Mutations in an antibody Fv modelled against a Flavobacteriales DUF721 domain-containing protein

The target is a DUF721 domain-containing protein from Flavobacteriales, with the sequence: MSKRNSNEEKIDEVWLKLIKSYGLARNYEEYQISQAYHKLMGKAITKYTEDLYYKEHRLYVRLTNAVIREELSMGKTKFIEMINKELGEELVLDVVFS

The starting Fv, with its heavy chain (HC) and light chain (LC) each numbered sequentially, is: VH: EVQLVESGGGLIQPGGSLRLSCVVSGFTISDYYMSWIRQAPGKGLEWVSVITFISIIEYADSVKGRFTISRDSSQNTLYLQMNSLRAEDTAVYYCARYMGSDVAWGQGTLVTVSS VL: DIQMTQSPSPLSASVGDRVTITCQASQDVSNFLNWYQQKPGKAPKLLIHDASKLEAGVPSRFSGSGSGTDFTFTISSLQPEDIATYYCQQGYGDPSTFGGGTKVEIK

In silico complex, binder last:
Amino acid sequence: MSKRNSNEEKIDEVWLKLIKSYGLARNYEEYQISQAYHKLMGKAITKYTEDLYYKEHRLYVRLTNAVIREELSMGKTKFIEMINKELGEELVLDVVFS
Amino acid sequence: EVQLVESGGGLIQPGGSLRLSCVVSGFTISDYYMSWIRQAPGKGLEWVSVITFISIIEYADSVKGRFTISRDSSQNTLYLQMNSLRAEDTAVYYCARYMGSDVAWGQGTLVTVSS
Amino acid sequence: DIQMTQSPSPLSASVGDRVTITCQASQDVSNFLNWYQQKPGKAPKLLIHDASKLEAGVPSRFSGSGSGTDFTFTISSLQPEDIATYYCQQGYGDPSTFGGGTKVEIK
Repeated sequence: MSKRNSNEEKIDEVWLKLIKSYGLARNYEEYQISQAYHKLMGKAITKYTEDLYYKEHRLYVRLTNAVIREELSMGKTKFIEMINKELGEELVLDVVFS
Repeated sequence: EVQLVESGGGLIQPGGSLRLSCVVSGFTISDYYMSWIRQAPGKGLEWVSVITFISIIEYADSVKGRFTISRDSSQNTLYLQMNSLRAEDTAVYYCARYMGSDVAWGQGTLVTVSS
Repeated sequence: DIQMTQSPSPLSASVGDRVTITCQASQDVSNFLNWYQQKPGKAPKLLIHDASKLEAGVPSRFSGSGSGTDFTFTISSLQPEDIATYYCQQGYGDPSTFGGGTKVEIK
């Protein structure tokens, strides 16, 4: 996990060095999606979330509760709409609740 | 336009019951987290209860067993059934909608619990 | 429950002053922290979410910073319309708890 360390985060941060910024940008995208998920779902749902994995615009969510898995699967279109709204960008095009 | 309008507040004696309503417009109530938050006169904000978009419900310890949150999607209305009311439940009760960073509040309804 | 301790309360300042309010969480809440402004007789208005991100239409004199347990809200130059009570709220845990509030007054 990358660590963010200033009192002010700016998109134009001066340390956008090629290699370090590239690595942080990739980890940042996964971090953004994880943060958006946790914020959107709240503790009431995330306490059942075992793992999050994001690849090629698809979010994989492993859940430890079958009822919640089924409920979320039935509403996956709405979930995708909401998480992209939270992200401010269409990063998630599909989701799999397993 | 997003609107949340609370009603059902009033004066009630200790031990009594009231049901608060929050009628919403501009969104589908079942797509969001819906919450009740209260503010005693001259005091700060206190979270009371939430119902999630998949109907998971949580309560503050101070109201657990006495208050019941519910919603009716066909009427776009959130409810708070308040039983066994106490003087310390006296507050303005706000209805709030949120989903991630998306937050909207109603204007509140006053509940006064007094002999 | 995650307790939110807010200071100072109350606060008096002059127009043009820099105002700083702090909020301390009893547990790590990441950056899941909101700041609200509440004027008398009105519902709270969200100013800042995710510790530092301004809501649309909120003047740039308002800012927030912090992560984990220690958070700061700043008004860079206090204006007369900024008289209000300010609340922090953590969005990490359930229940989503509030600080005790800071009433900001003009001297």

All structures and binding effects described here are computed predictions, not measurements.

The first mutant combines HC Tyr33 to His, HC Met99 to Tyr and LC Ser30 to Asn, and it comes out ahead of the starting design in the prediction. In CDR-H3, HC Met99 lies against the target's Leu40 and Met82, and the tyrosine adds target Met41, plausibly because a broad ring covers more of this hydrophobic patch. In CDR-H1, HC His33 still rests on Met41, but its hydrogen bond goes to the backbone of target Leu40 instead of Met41. HC Thr52 gains contact with target Ile45. LC positions 30 and 31 lose their hydrogen bonds to target Gln35, and HC Asp31 loses its salt bridge to target Lys78. All three mutations are carried forward as the current lead, with no way to divide the credit. (Residues without a chain label belong to the target throughout.)

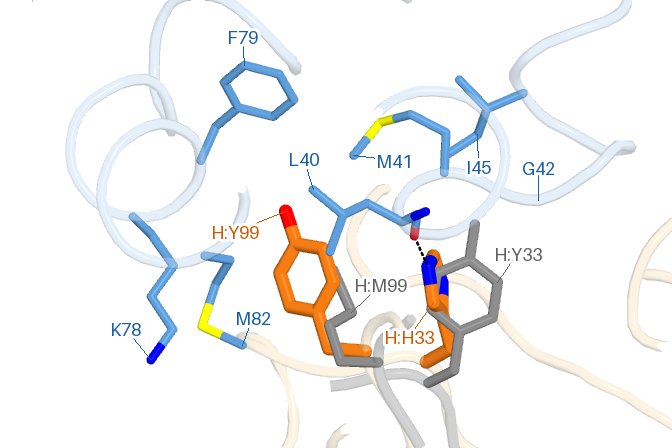
HC Met99 to Tyr and HC Tyr33 to His near Leu40, Met41 and Met82, with old side chains gray, new ones orange and target residues blue. Dashes in these pictures mark polar contacts in a single prediction; the discussion ignores those that don't recur across predictions.

With HC Ile54 to Lys, HC Glu58 to Thr and HC Ser101 to Lys, the next mutant is predicted to bind far worse than the current lead. It cannot be placed reliably on the target, so only the old contacts offer clues. HC Ile54 in CDR-H2 nestles among Ile45, Ile68, Glu71 and Leu72, a mostly nonpolar site likely to resist a charge. HC Glu58 pairs with Lys47, and HC Ser101 hydrogen bonds to Lys39 and Glu86. Any of these losses could matter.

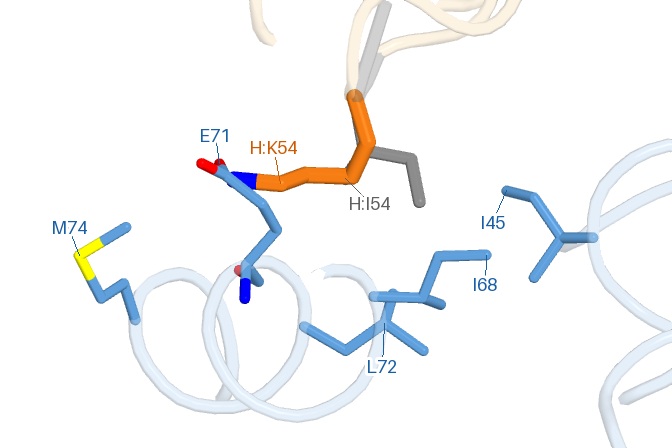
HC Ile54 to Lys, overlaid on the current lead's pose, near Ile45, Ile68, Glu71 and Leu72.

A mutant carrying HC His33 to Tyr, HC Tyr99 to Met and LC Leu33 to Phe underperforms in silico. The two HC reversions restore the original backbone hydrogen bond and the salt bridge from HC Asp31 to Lys78. However, HC position 99 lets go of Met41, and CDR-H2 loses contacts with Ala44, Ile45 and Ile68. LC position 33 makes no lasting contact in either form. The result suggests that nonpolar coverage is worth more here than the recovered polar bonds, although an indirect effect of LC Phe33 remains possible.

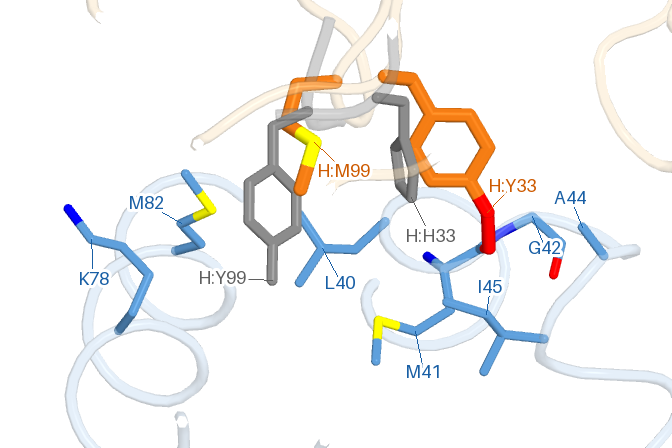
HC Tyr99 to Met and HC His33 to Tyr near Leu40, Met41 and Met82.

Together, HC Thr52 to Tyr, HC Gly100 to Val and LC Asn31 to His are predicted to be very harmful. No dependable complex emerges. In the current lead, HC Thr52 sits against Ile45, HC Gly100 skims Lys39, Leu40 and Glu86, and LC Asn31 has no consistent partner. Both HC mutations add bulk where a small residue lies close to the target, so crowding is a reasonable guess.

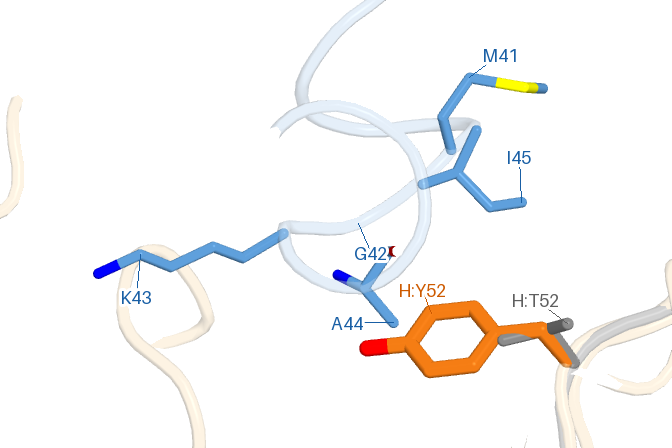
HC Thr52 to Tyr, overlaid on the current lead's pose, near Met41, Ala44 and Ile45.

The combination of HC Ser101 to Arg, HC Asp102 to Asn and LC Gly93 to Asp comes out far behind in the prediction. The arginine replaces the serine's hydrogen bonds with a salt bridge to Glu86, but also brings a positive charge near Lys39. Neutral HC Asn102 gives up the aspartate's salt bridge to Lys85, while LC position 93 only grazes Lys43 before and after. The Fv settles differently, and CDR-H2 loses contacts with Ile45, Ile68 and Leu72. Making CDR-H3 more positive appears to suit these lysine neighbours poorly.

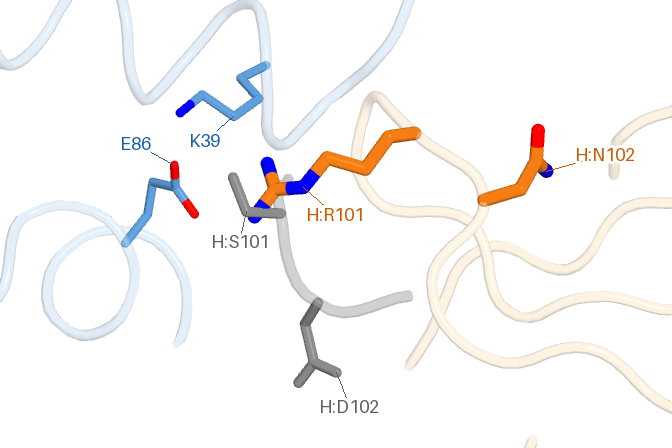
HC Ser101 to Arg and HC Asp102 to Asn near Lys39 and Glu86, with the current lead overlaid on the mutant's pose.

On its own, HC Met34 to Ile is predicted to bind worse. Neither side chain at this CDR-H1 position engages the target, so the contacts do not explain the result. The position usually faces into the antibody domain, where a branched residue might alter the support for the loop.

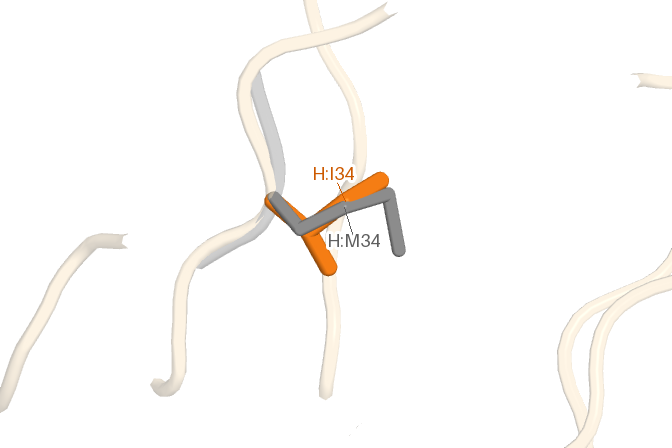
HC Met34 to Ile, with the current lead overlaid on the mutant's pose and no target residue close enough to draw.

A mutant with LC Asn31 to Asp, LC Gly91 to Phe and LC Asp94 to Ser outperforms the current lead in silico. Two positions without a regular partner now converge on Lys39: LC Asp31 in CDR-L1 forms a salt bridge, and LC Phe91 in CDR-L3 lies against the side chain. This pairing suits lysine, which has a charged tip on a long hydrocarbon stem. LC Ser94 keeps the aspartate's contact with Lys43. Elsewhere, HC Tyr32 and HC Tyr99 engage Lys78 and HC Asp102 reaches Met82, while HC Ser101 loses its bond to Lys39, HC Asp31 eases off Lys78 and HC Phe53 leaves Ile45. The gain belongs to the set as a whole, which joins the current lead.

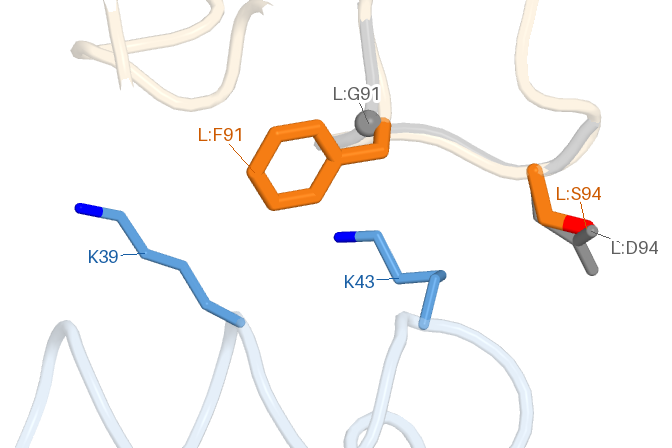
LC Asp94 to Ser and LC Gly91 to Phe near Lys39 and Lys43.

Changing HC Asp31 to Asn, HC Tyr99 to Trp and LC Asn30 to Gln is predicted to be harmful. Although larger, the tryptophan holds only Leu40 and Met82, dropping Met41 and Lys78. HC Asn31 loses the aspartate's faint contact with Lys78, HC Tyr32 also disengages from that lysine, and HC Asp102 leaves Met82. New hydrogen bonds, including those from LC Gln30 and LC Asp31 to Gln35, apparently fail to compensate.

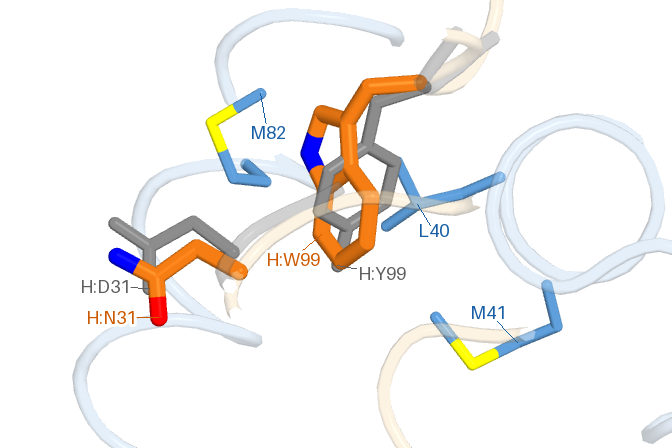
HC Tyr99 to Trp and HC Asp31 to Asn near Leu40, Met41 and Met82, with the current lead overlaid on the mutant's pose.

The single mutation HC Glu58 to Trp underperforms by a wide margin in silico. The glutamate, in CDR-H2, touches Ala44 and forms a salt bridge with Lys47. The tryptophan trades these for Ile45 and Ile68, while HC Ile56 loses Ile45 and HC Tyr99 loses Lys78. The indole seems to compete for surface that is already covered, and it sacrifices a charge pair in doing so.

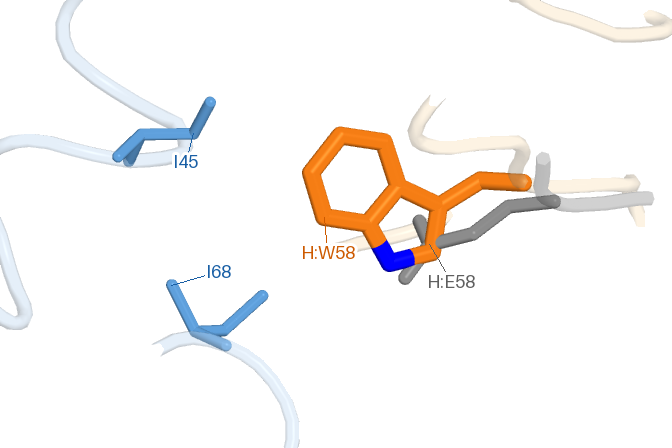
HC Glu58 to Trp near Ile45 and Ile68, with the current lead overlaid on the mutant's pose.

HC Tyr99 to Lys, made alone, comes out behind in the prediction. The lysine still reaches Leu40 and Met82 but, like tryptophan, misses Met41 and Lys78. Again HC Tyr32 releases Lys78 and HC Asp102 releases Met82, although HC Asp31 regains its salt bridge. Since methionine, tryptophan and lysine all cover less of the patch, tyrosine's shape probably matters more than size or hydrophobicity alone.

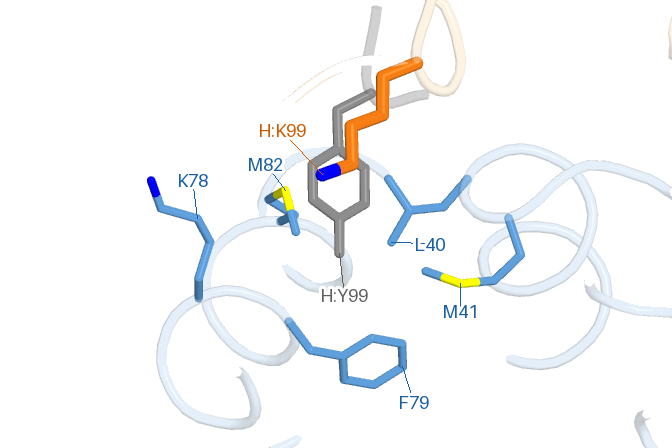
HC Tyr99 to Lys near Leu40, Met41, Lys78 and Met82.

The mutant bearing HC Thr52 to Ala, HC Ile56 to Val and LC Asn30 to Gln is predicted to bind worse. HC Ala52 keeps the contact with Ile45, but HC Val56 retains only Ala44 and Ile68, losing Ile45 and Tyr48. The hold of HC Tyr32 and HC Tyr99 on Lys78 also loosens. LC Gln30 again bonds to Gln35, which seemingly does not offset the thinner hydrophobic packing.

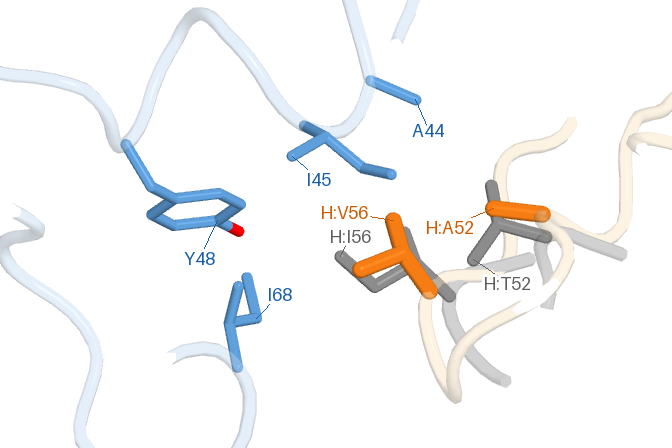
HC Ile56 to Val and HC Thr52 to Ala near Ala44, Ile45, Tyr48 and Ile68.

When HC His33 to Tyr accompanies LC Phe32 to Leu and LC Phe91 to Thr, the mutant falls far behind in the prediction. Its position on the target becomes uncertain. The LC mutations remove both rings that lie against Lys39, one of which, LC Phe32, also covers His38. Tyrosine at HC position 33 is compatible with a modelled complex in earlier designs, so the lost rings are the likelier cause.

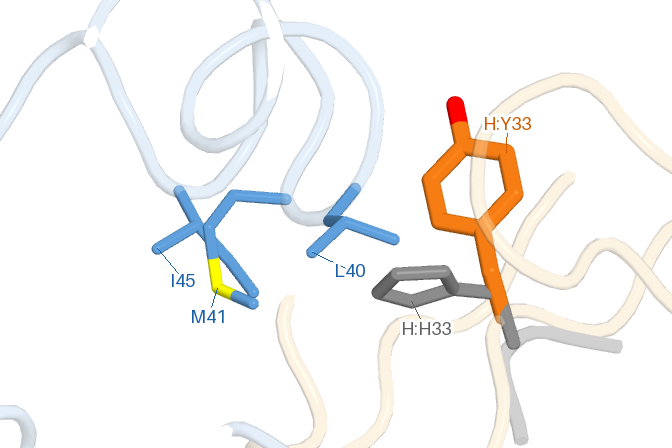
HC His33 to Tyr, overlaid on the current lead's pose, near Leu40, Met41 and Ile45.

As a single change, HC Phe53 to Leu is predicted to be helpful. The phenylalanine in CDR-H2 presses against Met41 and Leu72, whereas the leucine only brushes them. The contacts therefore give no clear reason for the gain, though a smaller residue may let the loop sit more comfortably. This mutant becomes the current lead.

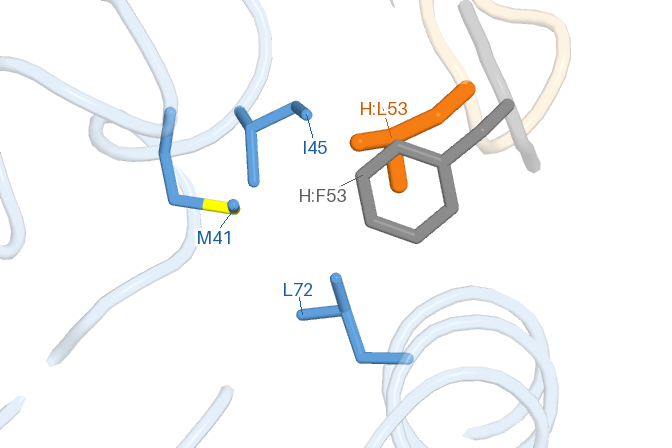
HC Phe53 to Leu near Met41, Ile45 and Leu72.

LC Asn30 to Tyr is predicted to be harmless, scarcely differing from the current lead. The asparagine in CDR-L1 makes glancing contact with the target's Tyr31 and Gln35, and the tyrosine with Gln35 only. This peripheral position appears to contribute little either way, and the asparagine stays.

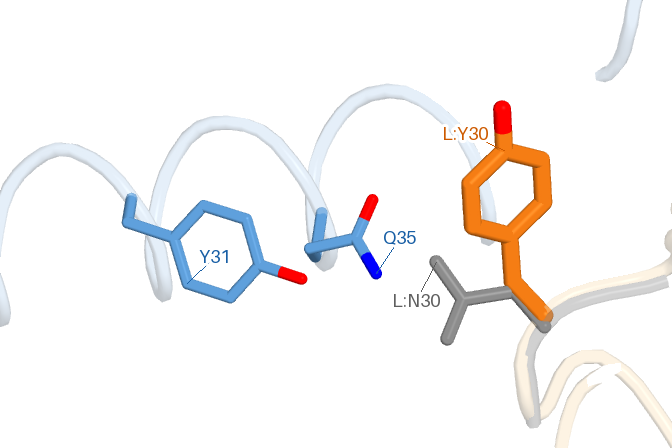
LC Asn30 to Tyr near the target's Tyr31 and Gln35.

A mutant uniting HC Gly100 to Asp, LC Asn30 to Gly and LC Tyr92 to Glu is predicted to bind far worse. The model finds no convincing arrangement for it. An aspartate at HC position 100 would add bulk near Leu40 and a like charge near Glu86, while LC Glu92 removes the ring that rests on Lys43. Either seems more consequential than the change at the lightly engaged LC position 30.

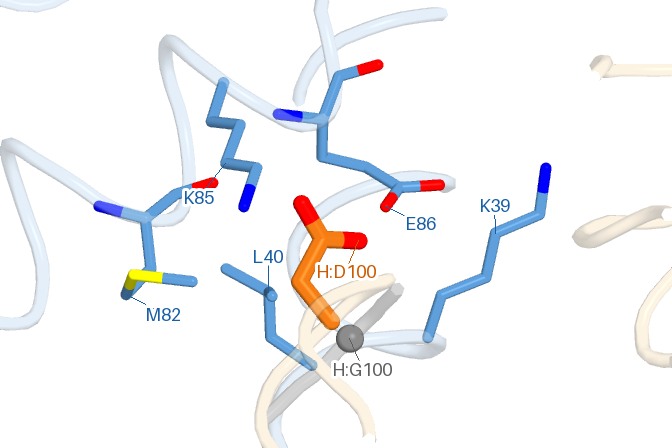
HC Gly100 to Asp, overlaid on the current lead's pose, near Lys39, Leu40 and Glu86.

Introducing HC Asp31 to Thr, HC Gly100 to Asp and LC Asp50 to Gly is predicted to be severely harmful. Here too, the complex cannot be modelled with confidence. HC Asp31 has only a marginal contact with Lys78 to lose. Removing LC Asp50 from CDR-L2 would relieve a like charge near Glu86, but it also deletes a salt bridge to Lys39. Every mutant that replaces HC Gly100 loses a reliable pose, which points toward a need for glycine, although that change is never made alone.

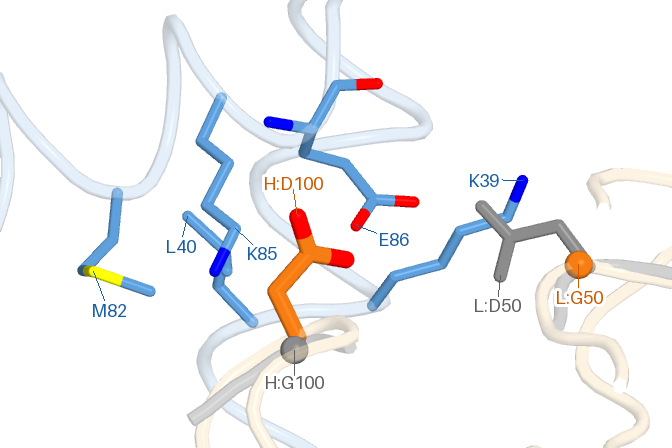
HC Gly100 to Asp and LC Asp50 to Gly, overlaid on the current lead's pose, near Lys39, Leu40 and Glu86.

With HC His33 to Asp, LC Phe32 to Tyr and LC Gly93 to Ser, the mutant underperforms heavily in silico. HC Asp33 loses the histidine's hydrogen bond to the Leu40 backbone and finds no replacement, perhaps because a carboxylate is a poor match beside this nonpolar patch. LC Tyr32 keeps Lys39 but loses His38, and LC position 93 remains only marginally in touch with Lys43. The Fv moves on the target, drawing HC Ile56 away from Ala44 and Ile45.

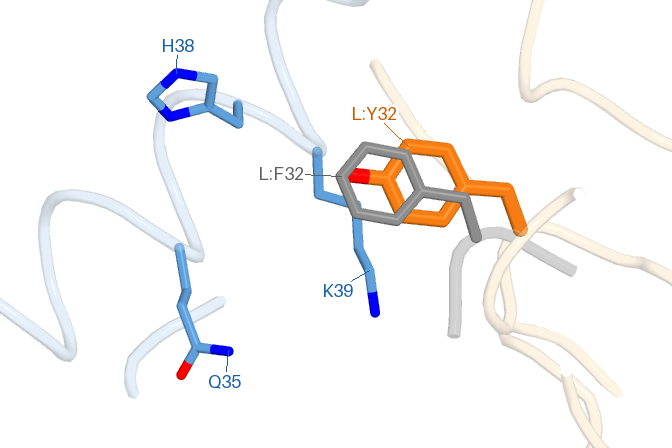
LC Phe32 to Tyr near Gln35, His38 and Lys39.

The best design overall is the current lead established by HC Phe53 to Leu. It also carries HC Tyr33 to His, HC Met99 to Tyr, LC Ser30 to Asn, LC Asn31 to Asp, LC Gly91 to Phe and LC Asp94 to Ser. It is predicted to bind far better than the starting design, and its interface is modelled with confidence.

Its sequence is: VH: EVQLVESGGGLIQPGGSLRLSCVVSGFTISDYHMSWIRQAPGKGLEWVSVITLISIIEYADSVKGRFTISRDSSQNTLYLQMNSLRAEDTAVYYCARYYGSDVAWGQGTLVTVSS VL: DIQMTQSPSPLSASVGDRVTITCQASQDVNDFLNWYQQKPGKAPKLLIHDASKLEAGVPSRFSGSGSGTDFTFTISSLQPEDIATYYCQQFYGSPSTFGGGTKVEIK

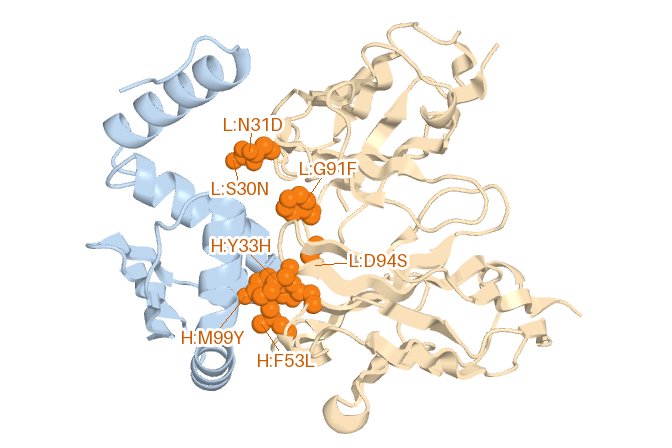
The whole final complex, with the target pale blue, the binder pale orange and side chains that differ from the start as orange spheres.

The predictions favor a binder that fits this target's helical hydrophobic surface closely and matches the lysines around it. The patch of Leu40, Met41 and Met82 is best served by tyrosine at HC position 99, which also reaches Lys78 alongside HC Tyr32, with HC His33 bonding to the Leu40 backbone. The surface formed by Ala44, Ile45, Ile68 and Leu72 suits medium-sized aliphatic residues: isoleucine at HC positions 54 and 56, beside a compact HC Thr52, and leucine in preference to phenylalanine at HC position 53. Around Lys39, the favored design combines acids (LC Asp31 and LC Asp50) with rings (LC Phe32 and LC Phe91), while LC Tyr92 covers Lys43 and HC Asp102 pairs with Lys85.

Single mutations argue against lysine at HC position 99, tryptophan in place of HC Glu58 and isoleucine in place of HC Met34. With less certainty, combined mutations argue against replacing HC Gly100, putting a positive charge at HC position 54 or 101, and stripping rings or acids from around Lys39. Extra hydrogen bonds to Gln35 do not rescue mutants that give up contacts at the centre of the interface.